A patch of helix that mixes leucines with lysine, arginine and polar side chains poses a chemical problem: a binder has to cover the greasy atoms without stranding charges or hydrogen-bonding groups away from water. Here that patch belonged to an ankyrin repeat protein from Leptospira kirschneri, and the binder was an antibody Fv. All structures and binding changes came from computational prediction, and none was measured at the bench.

Target: MHETNIENILEYPNLVRKLLQTGWYPNQILEWKKTKFNGRKKSIQTEEKTLLILAMENNLIPAETVRVLLKYGANPGLGVKRNSEGKEYMFYPLAAINLNGNNILKESKQKILIDWKK

Starting antibody: VH: EVQLVQSGAEVKKPGESLKISCKGSGYTFTDYQIGWVRQMPGKGLEWMGIILPELSVTRYSPSFQGQVTISADKSISTAYLQWSSLKASDTAMYYCARYGDIDDAFVMDIWGQGTMVTVSS VL: DIQMTQSPSTLSASVGDRVTITCRASQSVYDELAWYQQRPGKAPKLLIYKASSLHSGVPSRFSGSGSGTEFTLTISSLQPDDFATYYCQHDKVLRRVRTFGQGTKVEIK

Co-folded model of the target and the binder:
Amino acid sequence: MHETNIENILEYPNLVRKLLQTGWYPNQILEWKKTKFNGRKKSIQTEEKTLLILAMENNLIPAETVRVLLKYGANPGLGVKRNSEGKEYMFYPLAAINLNGNNILKESKQKILIDWKK
Amino acid sequence: EVQLVQSGAEVKKPGESLKISCKGSGYTFTDYQIGWVRQMPGKGLEWMGIILPELSVTRYSPSFQGQVTISADKSISTAYLQWSSLKASDTAMYYCARYGDIDDAFVMDIWGQGTMVTVSS
Amino acid sequence: DIQMTQSPSTLSASVGDRVTITCRASQSVYDELAWYQQRPGKAPKLLIYKASSLHSGVPSRFSGSGSGTEFTLTISSLQPDDFATYYCQHDKVLRRVRTFGQGTKVEIK
Repeated sequence: MHETNIENILEYPNLVRKLLQTGWYPNQILEWKKTKFNGRKKSIQTEEKTLLILAMENNLIPAETVRVLLKYGANPGLGVKRNSEGKEYMFYPLAAINLNGNNILKESKQKILIDWKK
Repeated sequence: EVQLVQSGAEVKKPGESLKISCKGSGYTFTDYQIGWVRQMPGKGLEWMGIILPELSVTRYSPSFQGQVTISADKSISTAYLQWSSLKASDTAMYYCARYGDIDDAFVMDIWGQGTMVTVSS
Repeated sequence: DIQMTQSPSTLSASVGDRVTITCRASQSVYDELAWYQQRPGKAPKLLIYKASSLHSGVPSRFSGSGSGTEFTLTISSLQPDDFATYYCQHDKVLRRVRTFGQGTKVEIK
């Protein structure tokens, strides 16, 4: 599934629900490709995200999508490896909220994730 | 009236292909998933798989993965079940059913009348 | 995958009898269980969803109970139209496959 299509799907909680009901895997790990230039050399780098990370970080995705993902088995403790300034670390859905610039939406998503019962 | 109407009975020989249909009417077809169920003569119900017609996303029971193809044409509100090469063991009644989302329950609330498929030499 | 086992496989009964059919799941399905009725020569139809909720148009003599791994369908006073085969099915989305029980045939005595 194309990355743009997945983010568009996540904007619609009811469509996400239908896909999960149909068998969509809630803990899939997706890859984003970036083109980077180092001087004149072109390279392609990949960045991993879970569906929850996407839903937490993107201001166009409503808080209800986070709730739907959790309801259908998305794991808030599932992280992905990231590299920043030569250091490797694990990046989790709760950390992704720091990239969200909308304070009301950020607080709604954060509350949903923190309050979720295992 | 909400209905699923299936194509008529089929009599086929082993090795032949077949595509049977399930047409929904009286509701917005793309809002609901369609499941397929096999019932061999004198036997119980077997879940075969499911399709979300809006995006043509499918999932199969392991017993049927690679044995059949489930598809849909949302422009004519129709789901399909097809075989590329029938076997005598495919002789059965085949039902389609709509998945309703009733009070957070995901259940087969509307059933087609069934399509009898007979495969014999 | 979650296996669904029904008992009895066949049951002989008379009009007016109280009939009880059980369904066991190999793992917990919480309340995500449905019951279907199939009359001879007819397509199945939904009777009960979420273990105990009657589908629209289903007579009140039908009831369901249970949760987790053990579920019961009860017909309080059997009617002529109730001679049929009954199937349970789990609808637990997380398991991806929605297995039917093997069926319970209710026959006239």

Antibody residues are marked VH or VL and numbered sequentially along each chain, while unmarked residues belong to the target. The site centered on the helical stretch from Leu15 to Thr22, with the loop after it and the helical Lys71 and Tyr72. Each variant was built on and compared with the incumbent, the best design up to that point.

## Variant 1: VH 55 and 104

Isoleucine in place of VH Leu55, with serine in place of VH Asp104, was predicted to diminish binding sharply. The leucine had rested against Leu15 and Leu19, and the aspartate had formed a salt bridge with Lys71. Altered branching or lost charge could have been responsible, but no reliable pose emerged. The starting design remained the incumbent.

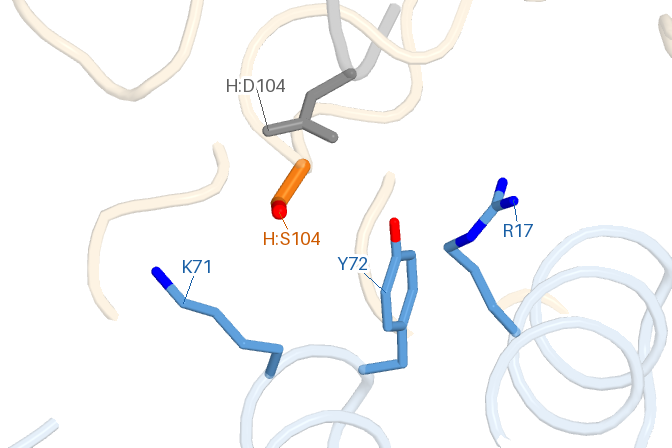
Serine in place of VH Asp104 near Arg17, Lys71 and Tyr72, with the old side chain gray, the new one orange and target residues blue. In every panel, a dashed line is a polar contact in that particular model; the discussion ignores those that don't recur across predictions.

## Variant 2: VH 33 and 52

Arginine in place of VH Gln33 and asparagine in place of VH Leu52 brought a large predicted loss. The glutamine had hydrogen-bonded to Thr22 and the Lys18 backbone, while the leucine had covered Lys18, Leu19 and Thr22. The complex could not be modelled confidently, but adding positive charge near a lysine while removing hydrophobic cover plausibly hurt.

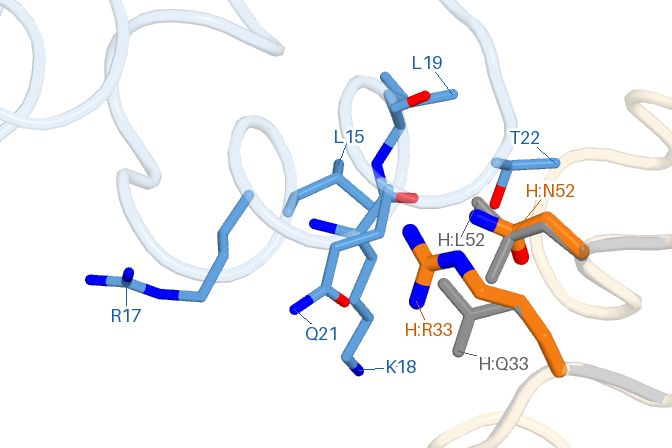
Arginine at VH 33 and asparagine at VH 52, laid onto the earlier design's pose near Lys18, Leu19 and Thr22.

## Variant 3: VH 31 and 59, VL 96

Asparagine in place of VH Asp31, glutamate in place of VH Arg59 and serine in place of VL Arg96 were strongly disfavored by the calculation. The original residues had, respectively, paired with Lys18, grazed Thr22 and Gly23, and leaned on Tyr25. With several charges altered and no dependable pose, the cause stayed unresolved.

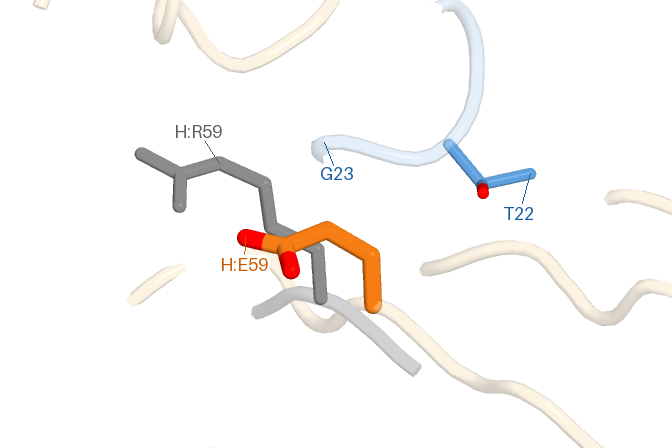
Glutamate in place of VH Arg59 beside Thr22 and Gly23.

## Variant 4: VH 52 and 106

With tryptophan in place of VH Leu52 and leucine in place of VH Phe106, the antibody was predicted to bind more weakly. VH Leu106 kept the contact with Gln21, and the tryptophan reached Leu15. However, VH Leu55 lost Leu15, and VH Asp31 and VH Glu54 lost their salt bridges to Lys18. The bulky ring may have displaced its neighbors.

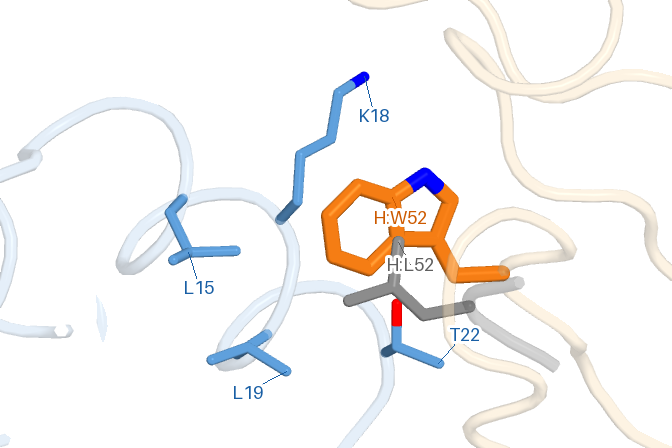
Tryptophan in place of VH Leu52 near Leu15, Lys18, Leu19 and Thr22.

## Variant 5: VH 31, 52 and 101

Glutamate in place of VH Asp31, isoleucine in place of VH Leu52 and serine in place of VH Asp101 were predicted to be highly deleterious. The first two mutations preserved chemistry but changed shape beside Lys18, and the last removed a carboxylate that had hydrogen-bonded to Gln21. No trustworthy pose showed which mattered.

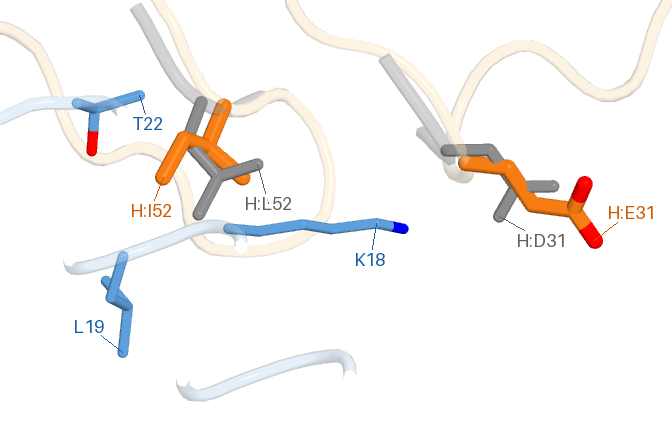
Isoleucine at VH 52 and glutamate at VH 31 near Lys18, Leu19 and Thr22.

## Variant 6: VH 33, 50 and 57

Leucine in place of VH Gln33, methionine in place of VH Ile50 and isoleucine in place of VH Val57 gave a steep predicted loss. Besides removing the glutamine's hydrogen bonds, they reshaped side chains that had touched Thr22 (VH 50) and Leu19 (VH 57). The pose was uncertain, and no single mutation could be blamed.

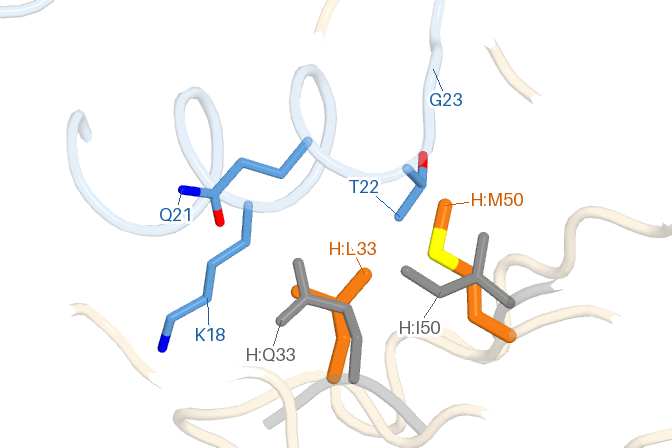
Leucine at VH 33 and methionine at VH 50 near Lys18, Gln21 and Thr22.

## Variant 7: VH 31 and 52

Glutamine in place of both VH Asp31 and VH Leu52 was predicted to diminish binding. VH Gln31 only brushed Leu15 and Lys18, while VH Gln52 met the same residues as the leucine had. The pose shifted, parting VH Glu54 from Lys18, VH Leu55 from Leu15 and VH Val57 from Leu19. A polar amide probably made poorer cover for Leu19.

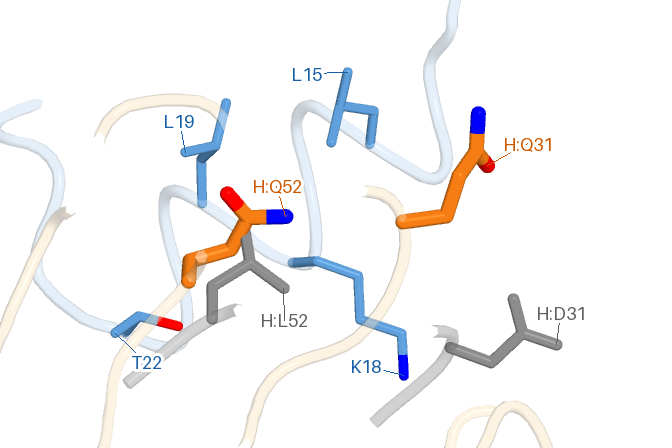
Glutamines at VH 52 and VH 31 near Leu15, Lys18, Leu19 and Thr22.

## Variant 8: VH 30 and 54

Glutamate in place of VH Thr30 and methionine in place of VH Glu54 were predicted to be neutral, and neither was kept. The new glutamate found no stable partner, and the methionine merely skimmed Leu15. Lys18 lost its salt bridges to VH 31 and VH 54, while VH Asp101 gained one to Arg17. Those Lys18 pairings therefore seemed replaceable.

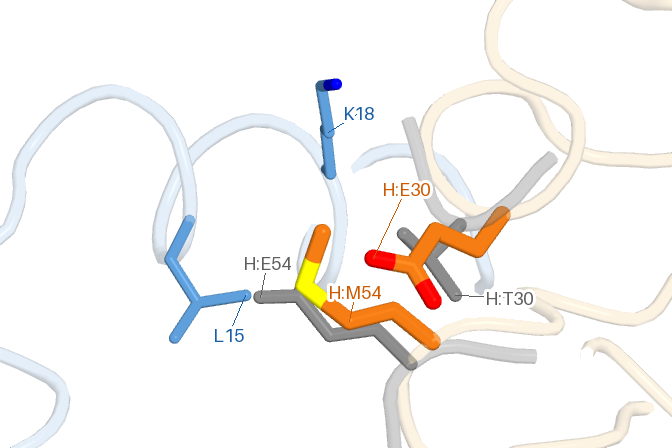
Methionine at VH 54 and glutamate at VH 30 near Leu15 and Lys18.

## Variant 9: VH 33 and 57, VL 96

A variant with tyrosine in place of VH Gln33, threonine in place of VH Val57 and tyrosine in place of VL Arg96 was predicted to bind far more weakly. It lacked a credible pose. A ring at VH 33 may have crowded the helix, although the new hydroxyl near Leu19 and the change beside Tyr25 were also suspects.

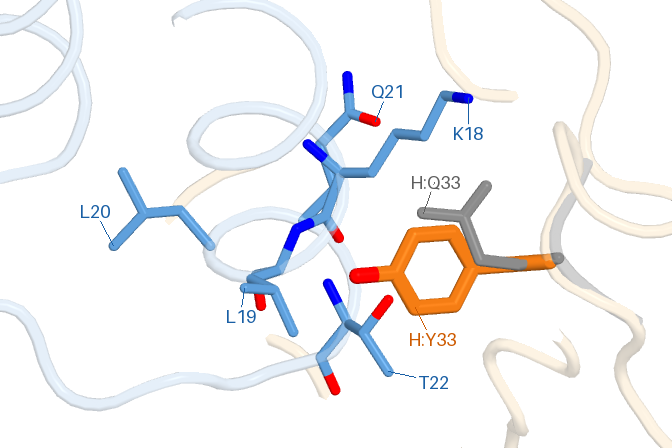
Tyrosine in place of VH Gln33, laid onto the earlier design's pose near Lys18, Gln21 and Thr22.

## Variant 10: VH 57 and 106

Tyrosine in place of VH Val57 and valine in place of VH Phe106 were predicted to boost binding, and the variant became the incumbent. Where VH Val57 had touched only Leu19, the tyrosine also reached Met1, Thr22 and Trp24. VH Val106 still met Gln21, VH Arg59 settled against Gly23, and VH Glu54 lost its salt bridge. The ring's broader coverage was the likeliest benefit, though it was never tested alone.

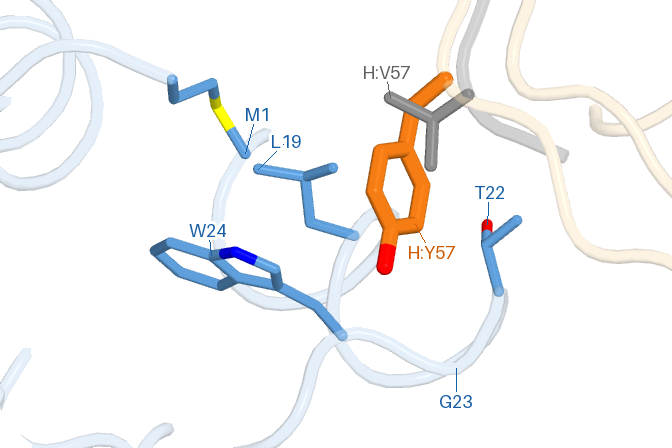
Tyrosine in place of VH Val57 near Met1, Leu19, Thr22 and Trp24.

## Variant 11: VH 51 and 104

Asparagine in place of VH Ile51 and glutamine in place of VH Asp104 were heavily disfavored by the calculation, and the incumbent stood. VH 51 lost a marginal contact with Thr22, and the salt bridge to Lys71 became a hydrogen bond. These modest changes hardly explained so large a drop; the isoleucine may have helped support its own loop.

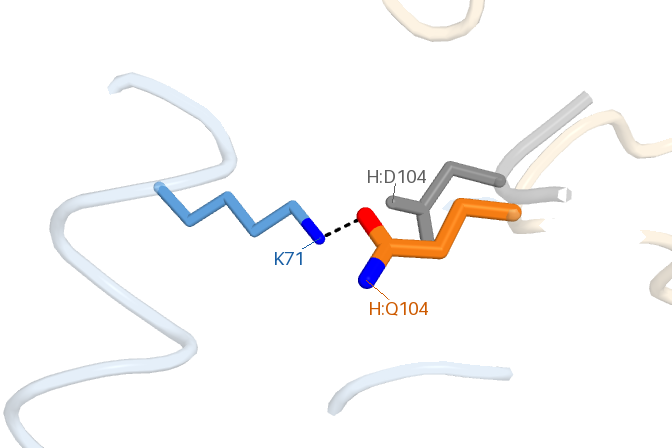
Glutamine in place of VH Asp104 beside Lys71.

## Variant 12: VH 33 and VL 93

Leucine in place of VH Gln33, with histidine in place of VL Val93, gave a predicted gain, and both were carried forward. The leucine nestled against Lys18, Gln21 and Thr22, where the glutamine had made hydrogen bonds. The histidine lost the valine's hold on Gln21 and Tyr72. VH Arg59 gained a hydrogen bond to the Thr22 backbone, while VH Asp31 and VH Asp101 lost theirs to Lys18 and Gln21, respectively.

The carbon-rich parts of polar side chains can offer a good hydrophobic surface, which may have suited leucine. The same mutation appeared in variant 6, so its value seemed to depend on its surroundings.

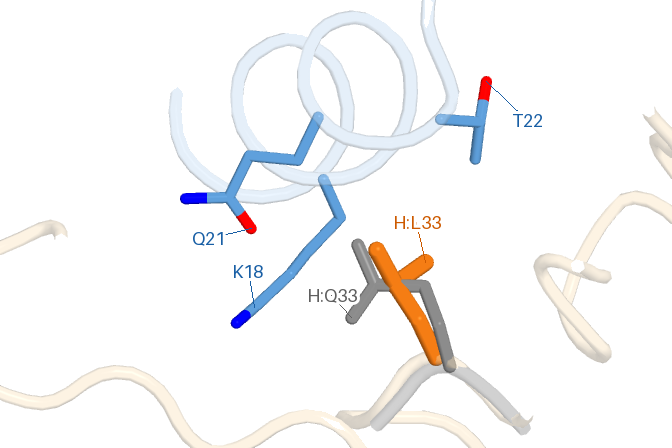
Leucine in place of VH Gln33 near Lys18, Gln21 and Thr22.

## Variant 13: VH 101, VL 92 and 94

Glutamate in place of VH Asp101, leucine in place of VL Lys92 and asparagine in place of VL Leu94 were predicted to be beneficial, producing a new incumbent. The aspartate had by then paired with Arg17 and Lys18. Glutamate kept those salt bridges and added a hydrogen bond to Gln21, plausibly through its longer reach.

VL 92 had no lasting target contact before or after, VL 94 let go of Gln21 and Tyr72, and VH Arg59 lost its backbone hydrogen bond. The glutamate was thus the most visible explanation, but indirect VL effects remained possible.

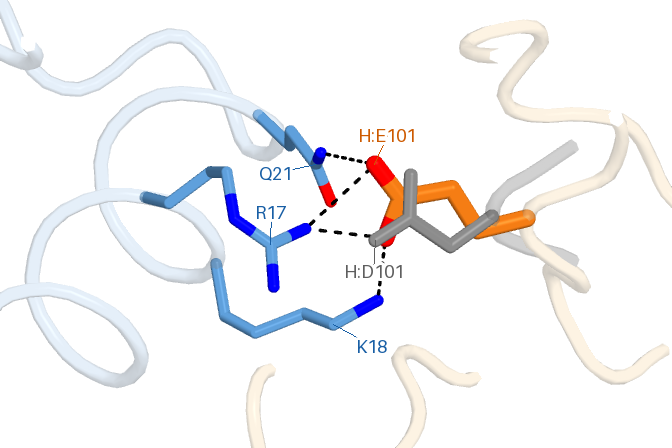
Glutamate in place of VH Asp101 near Arg17, Lys18 and Gln21.

## Variant 14: VH 33 and 52, VL 98

Tryptophan in place of VH Leu33, phenylalanine in place of VH Leu52 and glutamine in place of VL Arg98 were predicted to diminish binding severely. The leucines had flanked Lys18, and the arginine had hydrogen-bonded to the backbone of Gln21 and Thr22. With no convincing pose, crowding and lost hydrogen bonds were both plausible causes.

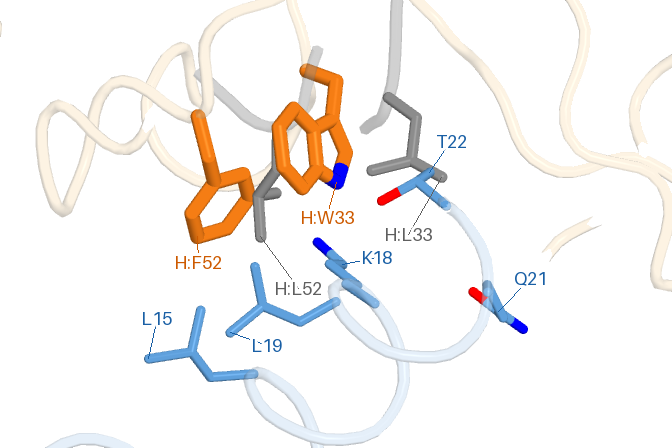
Tryptophan at VH 33 and phenylalanine at VH 52 near Lys18, Leu19, Gln21 and Thr22.

## Variant 15: VH 101 and VL 98

Glutamine in place of VH Glu101 and threonine in place of VL Arg98 led to a large predicted loss. The pose was unreliable, but glutamine could not form salt bridges with Arg17 and Lys18. Threonine was probably too short to reach the backbone at the helix's end, where exposed carbonyls suit a positively charged donor.

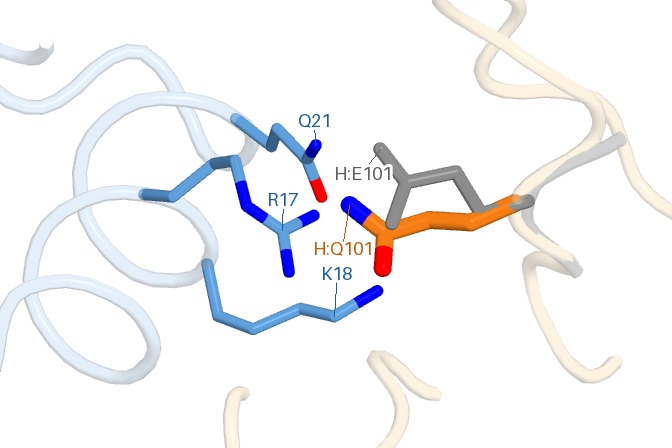
Glutamine in place of VH Glu101, laid onto the earlier design's pose near Arg17, Lys18 and Gln21.

## Variant 16: VH 101 and VL 98

Serine in place of VH Glu101, again with threonine in place of VL Arg98, was predicted to be strongly deleterious. Serine offered neither charge nor reach toward Arg17 and Lys18, and no confident model resulted. Because this variant and the previous one shared the threonine, neither isolated the glutamate's contribution.

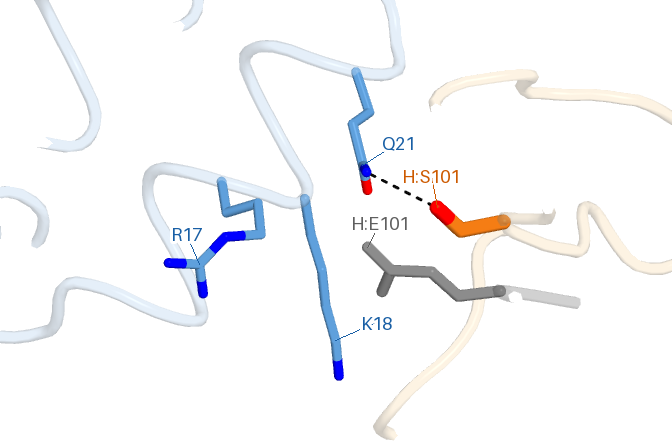
Serine in place of VH Glu101 near Arg17, Lys18 and Gln21.

## Variant 17: VH 52 and 54

With tryptophan in place of VH Leu52 and leucine in place of VH Glu54, the antibody was predicted to bind much more weakly. The original leucine had covered Lys18 and Leu19, and the glutamate had lain against Leu15. No pose was secure, but since methionine had been tolerated at VH 54, the tryptophan was the stronger suspect.

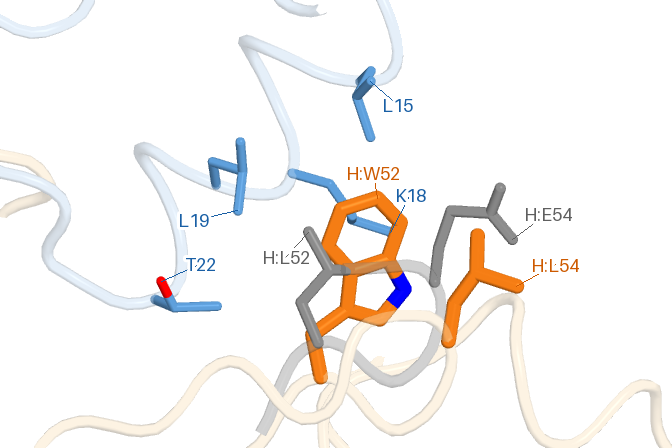
Tryptophan at VH 52 and leucine at VH 54 near Leu15, Lys18, Leu19 and Thr22.

## The final design

Variant 13 was the best overall, with a confidently modelled interface, and was predicted to bind far more tightly than the start. It carried VH Leu33, VH Tyr57, VH Glu101, VH Val106, VL Leu92, VL His93 and VL Asn94. In its model, VL His93 did engage the target, touching Gln21 and Tyr72 and hydrogen-bonding to the Leu20 backbone.

Final antibody: VH: EVQLVQSGAEVKKPGESLKISCKGSGYTFTDYLIGWVRQMPGKGLEWMGIILPELSYTRYSPSFQGQVTISADKSISTAYLQWSSLKASDTAMYYCARYGEIDDAVVMDIWGQGTMVTVSS VL: DIQMTQSPSTLSASVGDRVTITCRASQSVYDELAWYQQRPGKAPKLLIYKASSLHSGVPSRFSGSGSGTEFTLTISSLQPDDFATYYCQHDLHNRRVRTFGQGTKVEIK

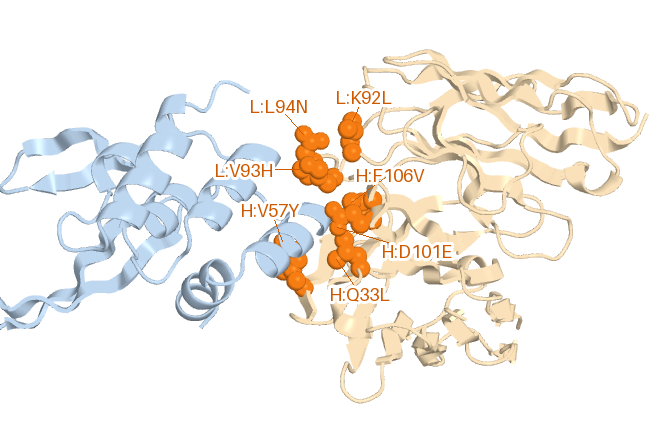
The final complex, with the target pale blue, the antibody pale orange and side chains that differ from the start as orange spheres.

## What the target wanted

The predictions favored aliphatic cover along the helix: leucines at VH 33, 52 and 55 and isoleucine at VH 50, spread over Leu15, Lys18, Leu19, Gln21 and Thr22. An aromatic ring suited VH 57, near Trp24, while valine sufficed at VH 106. The favored polar anchors were a long acid at VH 101, facing Arg17 and Lys18, and arginine at VL 98, facing the backbone of Gln21 and Thr22. Salt bridges from VH 31 and VH 54 appeared dispensable.

The calculations argued against rings or arginine at VH 33, any tested replacement of VH Leu52, and removing the charge at VH 101 or VL 98. Variants that neutralized VH Asp104 also fared badly, although its salt bridge was absent from the final model. Since mutations always came in groups, these were predicted preferences for combinations, and less certain for any single residue.